The target is S-adenosyl-l-methionine hydroxide adenosyltransferase from Planctomycetia, and the binder is a nanobody; residues are numbered sequentially along each chain.

Target sequence: MANRIDGQVTAIDSFGNLITDITREMLAGVPTDETVGVYCDEHETRGIFNAYADQPPMTLIALIGAQDCLELAIVEDSAKIMLGVRVGTPVQVKW
Starting nanobody, the first template: EVQLVESGGGVVQPGGSLRLSCVASRIGYILKNIAWYRQTPGNQRDWLATIILSGRTYYADSVKGRFTVSRDNAKNTVYLQMNSLRPEDTALYYCRDLLRPYWGQGTLVTVSS

The two are predicted to dock like this:
Amino acid sequence: MANRIDGQVTAIDSFGNLITDITREMLAGVPTDETVGVYCDEHETRGIFNAYADQPPMTLIALIGAQDCLELAIVEDSAKIMLGVRVGTPVQVKW
Amino acid sequence: EVQLVESGGGVVQPGGSLRLSCVASRIGYILKNIAWYRQTPGNQRDWLATIILSGRTYYADSVKGRFTVSRDNAKNTVYLQMNSLRPEDTALYYCRDLLRPYWGQGTLVTVSS
């Protein structure tokens, strides 16, 4: 498979972060810098962070969360509300 | 491909004012989480202000009270009103969609006596 992982939103946490079924193990060997794109609906962010990045408020970021899965978050807000997505929404990682 | 286009830059004396505009290159692309940044040569881009679709705003401490971000949803345009400009505000100014990782060409603001 050419540099692509397909997954979906499986849960939304109490902060409104989107938890996916894309695991740390599935991301093994995938870069974490800006060459990696993470896509959900019409939105895109570059890079996968270890924790919340020092990004401006209302910025879409991707990170590996406490459940060892890729998450999408909005700095200082709810990704569920801001992106308007739900459980089952496709998520793609491309590099 | 959607790009954001900045305009309104120019040369102004210290203490002066400018209003920058931010529009999308594609018809129908709704501006949502939009931020203004600026960059001087050799440095990273600095975040200045953010406005979201509801009109809520956020500001960096360095520009609070002098800069105001606003939006006109009917025109699908975001503005940065810059007042009381100082020489250190000289920079290339960018608007960015915070839900996408793309940068435009920017608009140059020069503050000089």

Every structure and every verdict below is computed: a structure prediction model judges each interface, and no assay has tested any of them.

Trial 1 combines R96I + P101T, both in CDR3, and the pair ranks worse than the template. Arg96 has no steady contact with the target, and neither does Ile96. Pro101 rests against the target's Glu44 and Arg46; Thr101 keeps Arg46 and adds a side-chain hydrogen bond to the backbone of Glu44. Elsewhere, Arg100 gains contact with Glu42, but Asn33 and Thr50 lose their packing against Met58 and Tyr102 loses its hydrogen bond to Glu44. One new polar contact probably does not repay those losses. The template stays as it was.

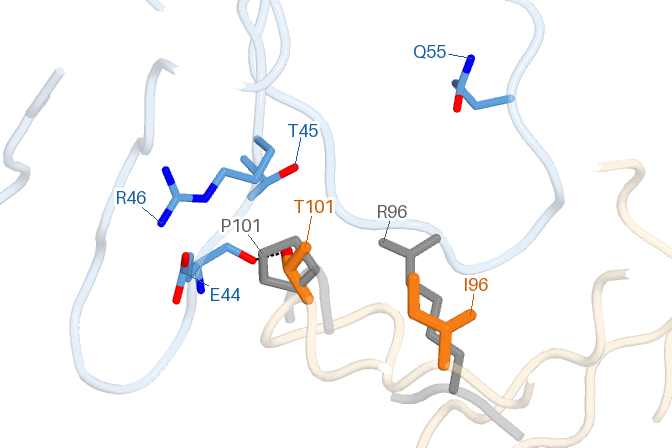
Close-up of R96I and P101T, with old side chains gray, new ones orange and the target's Glu44, Thr45, Arg46 and Gln55 blue. Throughout, dashed lines are the polar contacts of just the one model drawn; the description keeps to bonds found in a majority of the models.

Trial 2 makes a single CDR2 mutation, T50L, and the calculation disfavors it strongly. In the template, the small Thr50 sits against the target's Met58. Leucine is greasier, which might seem to suit methionine, yet the model finds no dependable placement for the variant. Leucine is also bulkier, so a likely reason is that this spot has little room to spare. The template is kept.

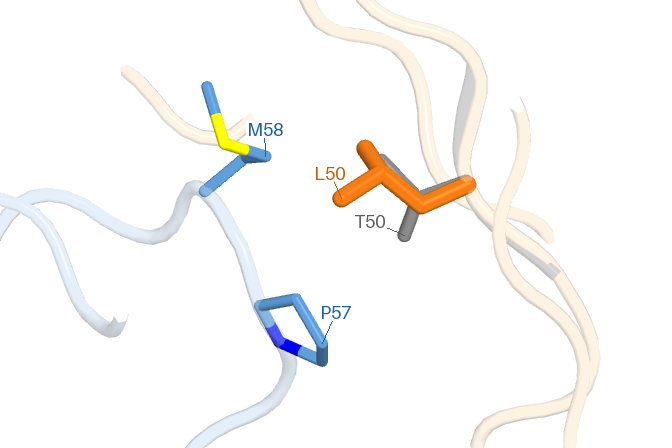
Close-up of T50L, the variant laid onto the earlier design's pose, with the target's Pro57 and Met58.

Trial 3 joins Y58E in CDR2 + L98K in CDR3, and the modelled interface deteriorates badly. Tyr58 lies against the target's Pro57 and Met58. Leu98 covers Met58 and Thr59, while its backbone hydrogen-bonds with that of Leu60. With both mutations in place, no reliable pose emerges. Each puts a charge where the target is mostly nonpolar, a plausible cause, though the trial cannot say which mutation does more harm. The template is unchanged.

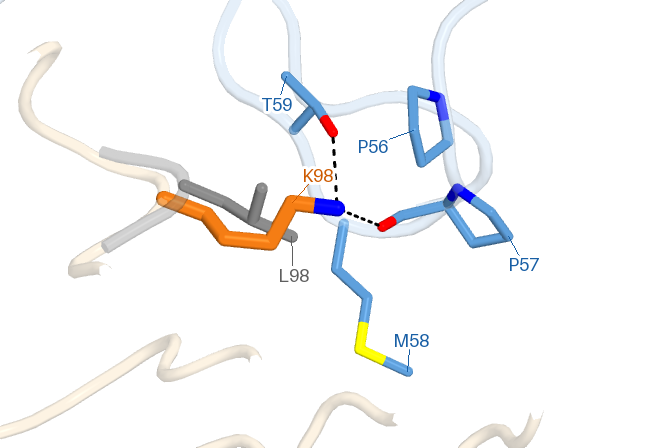
Close-up of L98K with the target's Pro56, Pro57, Met58 and Thr59.

Trial 4 pairs N33I in CDR1 + R96H in CDR3, and predicted binding is greatly reduced. Asn33 does two jobs in the template: its side chain hydrogen-bonds to the backbone of the target's Met58 and also packs against that residue. Arg96 again has no steady contact to lose. The variant has no trustworthy pose. Isoleucine's side chain cannot form hydrogen bonds, which may explain much of the fall, but R96H is not tested separately. The template carries on.

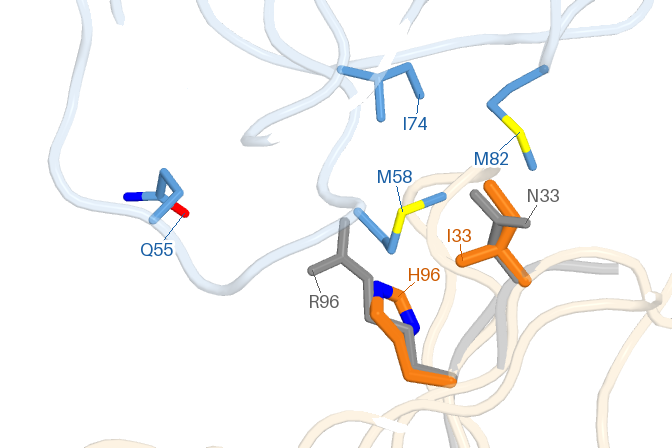
Close-up of N33I and R96H with the target's Gln55, Met58, Ile74 and Met82.

Trial 5 changes two CDR3 residues to phenylalanine, L99F + Y102F, and ranks far worse. Leu99 nestles against the target's His43 and Leu83 and shares a backbone-to-backbone hydrogen bond with Glu44; Tyr102 hydrogen-bonds to Glu44 as well. The model cannot place the variant with confidence. Phe99 is larger than leucine, and Phe102 lacks tyrosine's hydroxyl, so either change could be responsible. The template remains in force.

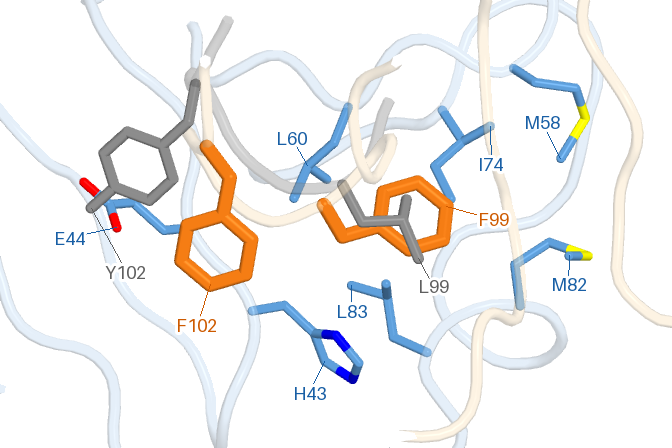
Close-up of L99F and Y102F with the target's His43, Glu44, Met58, Leu60, Ile74, Met82 and Leu83.

Trial 6 brings together Y58H in CDR2 + P101W in CDR3, and the modelled interface improves. His58 keeps Pro57 but gives up Met58. Trp101 reaches the target's Glu34, Glu44, Thr45 and Arg46, where Pro101 met only Glu44 and Arg46, and it adds a backbone-to-backbone hydrogen bond with Glu44. Arg100 also gains contact with Glu42. There are costs: Lys32 loses its salt bridge with Glu42, Asn33 its packing on Met58, and Tyr102 its hydrogen bond to Glu44. The broad surface of tryptophan probably helps outweigh them, although the two mutations are not separated. This design, with His58 and Trp101, becomes the template.

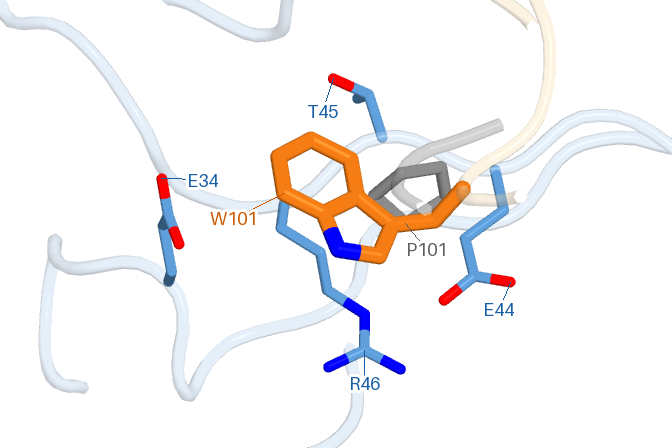
Close-up of P101W with the target's Glu34, Glu44, Thr45 and Arg46.

Trial 7 tests N33F in CDR1 + W101N in CDR3, and the calculation rejects the pair by a wide margin. Asn33 still hydrogen-bonds through its side chain to the backbone of the target's Met58, and Trp101 spans Glu34, Glu44, Thr45 and Arg46. No dependable pose is found for the variant. Phe33 cannot make the side-chain hydrogen bond, and Asn101 offers far less surface than tryptophan; both probably hurt, in unknown proportion. The template holds.

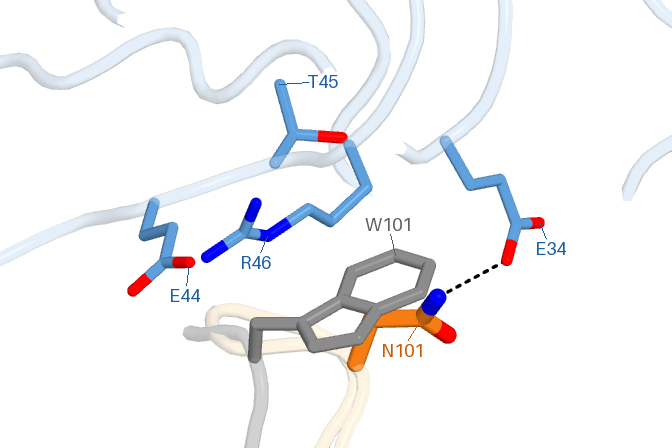
Close-up of W101N with the target's Glu34, Glu44, Thr45 and Arg46.

Trial 8 introduces two CDR1 mutations, G28N + K32R, and predicted binding is improved. Position 28 has no steady target contact before or after. Lys32 has none in this template either, but Arg32 forms a salt bridge with the target's Glu42 and a side-chain hydrogen bond to the backbone of Met82. Arginine has more hydrogen-bonding groups than lysine, which fits this double role. The contacts point to position 32, though only the pair is tested. Asn28 and Arg32 both enter the template.

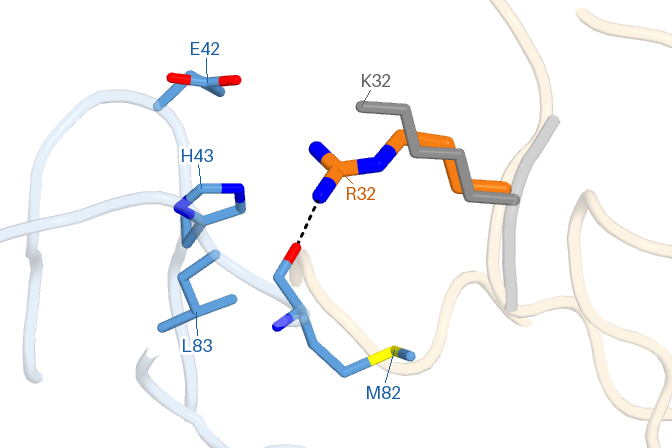
Close-up of K32R with the target's Glu42, His43, Met82 and Leu83.

Trial 9 makes one conservative CDR2 mutation, I52L, which ranks far worse. Ile52 lies against the target's Met58, and so does Leu52. The visible losses are elsewhere: Arg32 no longer hydrogen-bonds to the backbone of Met82, nor Asn33 to that of Met58. Leucine and isoleucine match in size and greasiness but differ in shape, so shape may matter here; the contacts alone do not fully explain so large a drop. The template is retained.

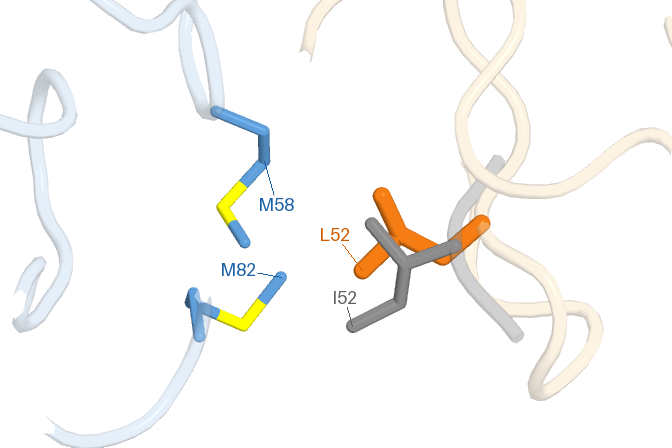
Close-up of I52L with the target's Met58 and Met82.

Trial 10 alters CDR3 twice, with L98F + W101K, and the modelled interface deteriorates severely. Leu98 covers the target's Met58 and Thr59 and pairs with Leu60 through backbone hydrogen bonding, while Trp101 spreads over Glu34, Glu44, Thr45 and Arg46. The variant yields no convincing pose. Lys101 might be expected to suit the two glutamates, but it gives up tryptophan's broad aromatic face and brings a second positive charge near Arg46. Phe98 may contribute too. The template does not change.

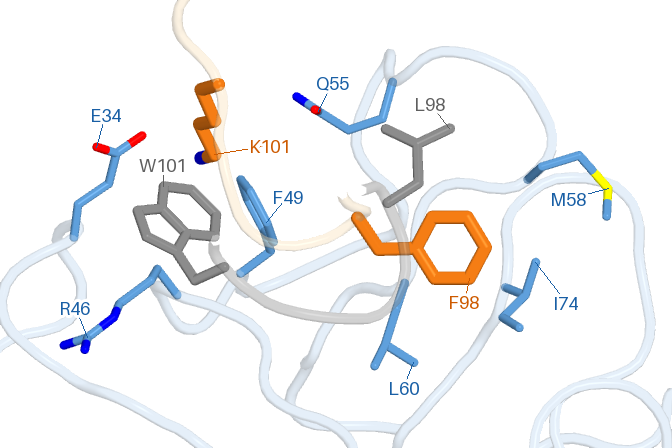
Close-up of L98F and W101K with the target's Glu34, Arg46, Phe49, Gln55, Met58, Leu60 and Ile74.

Trial 11 is L99T alone, in CDR3, and it is heavily disfavored. On paper Thr99 looks well connected: it hydrogen-bonds to the target's His43, touches His43, Leu60 and Leu83, and keeps the backbone pairing with Glu44. Leu99 has only Leu83 and that pairing. Yet Arg32 loses its hydrogen bond to the backbone of Met82, and Trp101 loses Thr45. Threonine's polarity may suit the greasy neighbors poorly, but the contact list does not account for the size of the drop. The template stands.

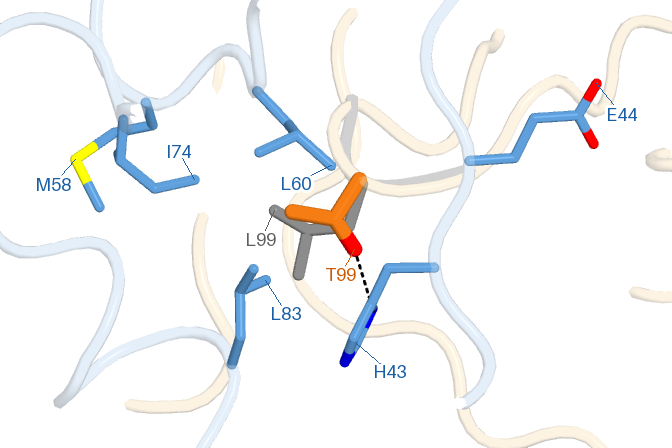
Close-up of L99T with the target's His43, Glu44, Met58, Leu60, Ile74 and Leu83.

Trial 12 trims two side chains, T50S in CDR2 + R100G in CDR3, and ranks worse. Thr50 rests on the target's Met58, whereas Ser50 makes only faint contact with Pro57. Arg100 forms a salt bridge with Glu42, hydrogen-bonds to its backbone and packs against it; Gly100 has no side chain and only grazes Glu44. The lost charge pairing is a likely contributor, with an uncertain share left to position 50. The template is not replaced.

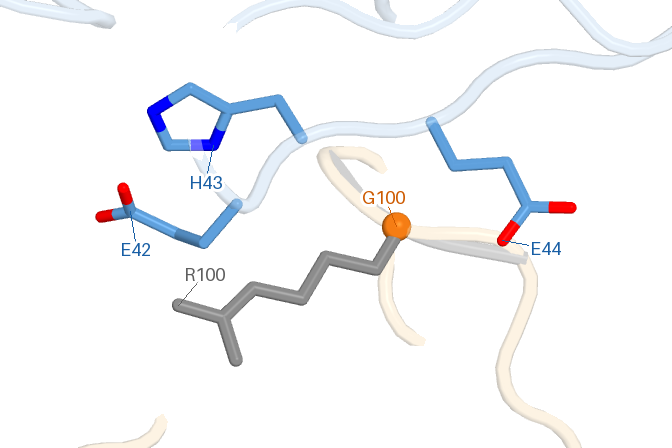
Close-up of R100G with the target's Glu42, His43 and Glu44.

Trial 13 combines I52M in CDR2 + L99I in CDR3, and predicted binding is much reduced. Ile52 sits against the target's Met58; Leu99 touches Leu83 and shares backbone hydrogen bonding with Glu44. The model offers no pose worth trusting. Both replacements are nonpolar, so lost greasiness is not an obvious cause, and this trial cannot tell which one does the damage. The template persists.

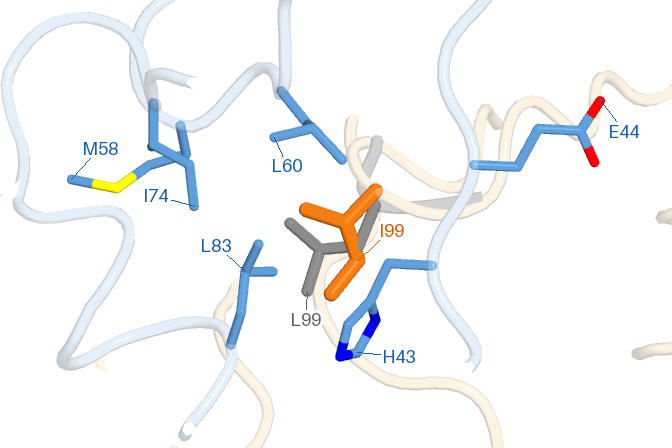
Close-up of L99I with the target's His43, Glu44, Met58, Leu60, Ile74 and Leu83.

Trial 14 makes L99I on its own, and the calculation favors it. Ile99 packs against the target's His43, Leu60 and Leu83, where Leu99 met only Leu83, and it keeps the backbone hydrogen bond with Glu44. Neighboring Arg100 gains contact with His43. The nonpolar side chain probably suits this mixed but largely greasy site. The result also casts suspicion on I52M for the failure of the previous pair. Ile99 joins the template.

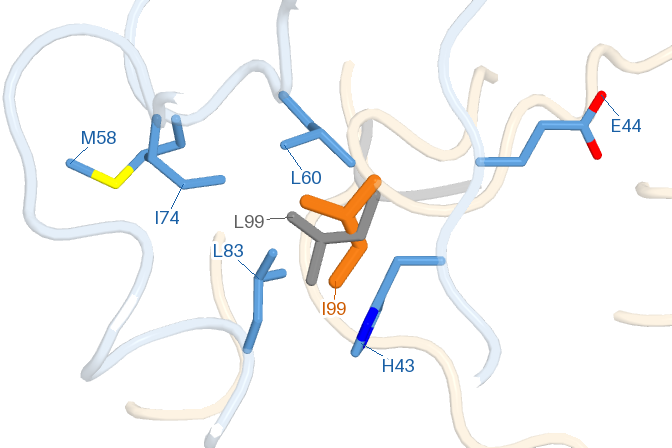
Close-up of L99I with the target's His43, Glu44, Met58, Leu60, Ile74 and Leu83.

Trial 15 pairs N33M in CDR1 + R56N in CDR2, and it ranks far worse. Met33 gains packing against the target's Met58, Ile74 and Met82 but forfeits asparagine's hydrogen bond to the backbone of Met58. Arg56 has a salt bridge with Asp77 and lies along Met58; Asn56 has no steady contact. Arg32 also loses its links to Glu42 and His43, and Ile99 loses His43. Added greasy contact probably cannot offset so many lost polar ones, but the blame stays shared. The template is untouched.

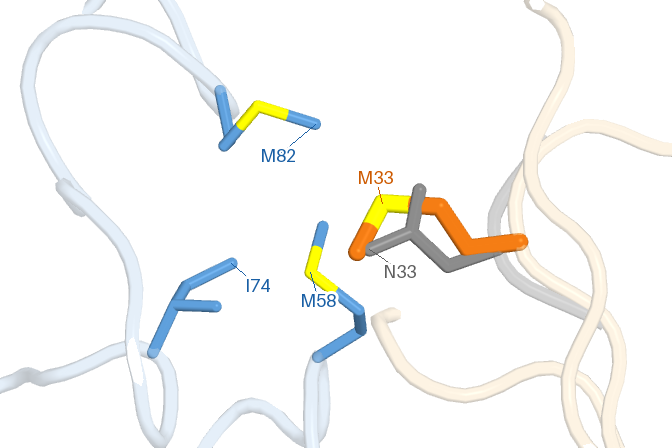
Close-up of N33M with the target's Met58, Ile74 and Met82.

Trial 16 tests R100N in CDR3, and the modelled interface is worse. Arg100 packs against the target's Glu42 and His43 and forms a salt bridge with Glu42. Asn100 keeps His43, adding a hydrogen bond to it, but loses Glu42 altogether, and Arg32 drops its own hydrogen bond to His43. Asparagine is uncharged, so the missing attraction to Glu42 is the likely reason. Arg100 stays in the template.

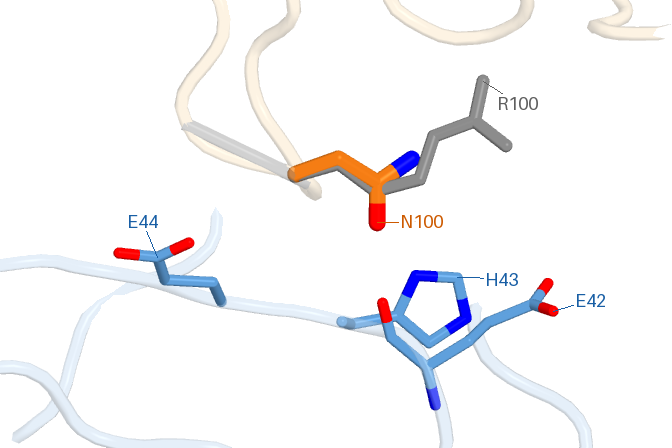
Close-up of R100N with the target's Glu42, His43 and Glu44.

Trial 17 reverses the charge at the same position with R100E, and predicted binding falls steeply. Glu100 hydrogen-bonds to the target's His43 and to the backbone of Glu44, while Asn33 gains Met58 and Ile99 gains Ile74. Against that, both Arg100 and Arg32 lose their salt bridges with Glu42, Arg32 also loses His43, and so does Ile99. A negative side chain close to Glu42 and Glu44 probably meets repulsion. The template is preserved.

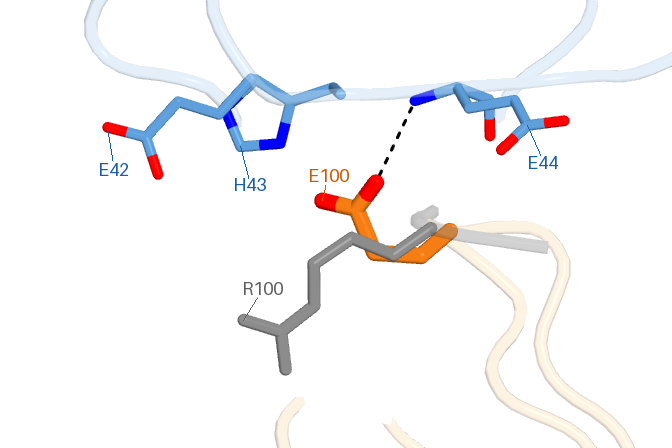
Close-up of R100E with the target's Glu42, His43 and Glu44.

Trial 18 places two large aromatics, N33W in CDR1 + L98F in CDR3, and the result is strongly disfavored. Asn33 hydrogen-bonds to the backbone of the target's Met58; Leu98 packs on Met58 and Thr59 and pairs with the backbone of Leu60. The variant has no credible pose. Both newcomers are bulkier, and Trp33 replaces a compact polar group, so crowding is a reasonable suspicion, with neither mutation singled out. The template is again unchanged.

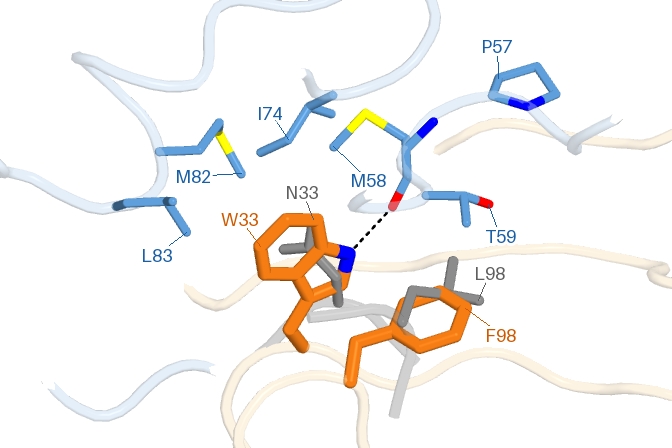
Close-up of N33W and L98F with the target's Pro57, Met58, Thr59, Ile74, Met82 and Leu83.

The best design overall is therefore the one from trial 14, carrying G28N, K32R, Y58H, L99I and P101W, and its predicted binding is far better than that of the start.

Final nanobody sequence: EVQLVESGGGVVQPGGSLRLSCVASRINYILRNIAWYRQTPGNQRDWLATIILSGRTHYADSVKGRFTVSRDNAKNTVYLQMNSLRPEDTALYYCRDLIRWYWGQGTLVTVSS

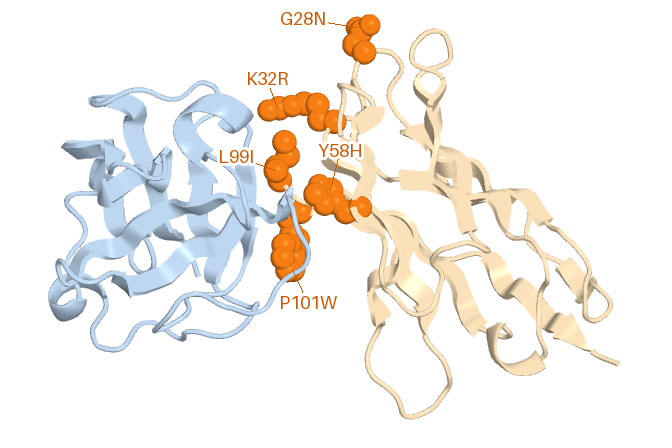
The whole final complex, target pale blue and binder pale orange, with the side chains that differ from the start as orange spheres.

The predictions favor a binder that joins a snug nonpolar center to positive charge at the edges. At the center is the target's Met58, with Pro57, Thr59, Leu60 and Leu83 around it. Position 50 favors threonine: leucine alone fares far worse. Position 52 favors isoleucine, since even leucine is strongly disfavored. Position 98 keeps leucine; lysine and phenylalanine fail there, though always beside another mutation. Position 99 wants a nonpolar side chain, with isoleucine ahead of leucine and threonine well behind.

Position 33 appears to need asparagine's side-chain hydrogen bond to the backbone of Met58. Isoleucine, phenylalanine, methionine and tryptophan all do badly there, but each arrives with a partner.

Around the center, the target's acids call for arginine. At position 100 it answers Glu42; asparagine is worse and glutamate far worse. Arg32 also pairs with Glu42, and Arg56 with Asp77, though their replacements are tested only in company. Position 101 favors tryptophan's broad surface over Glu34, Glu44, Thr45 and Arg46, again judged only from paired mutations. What to avoid, then, is negative charge facing Glu42, added bulk at position 50, and trading a well-placed polar group for grease.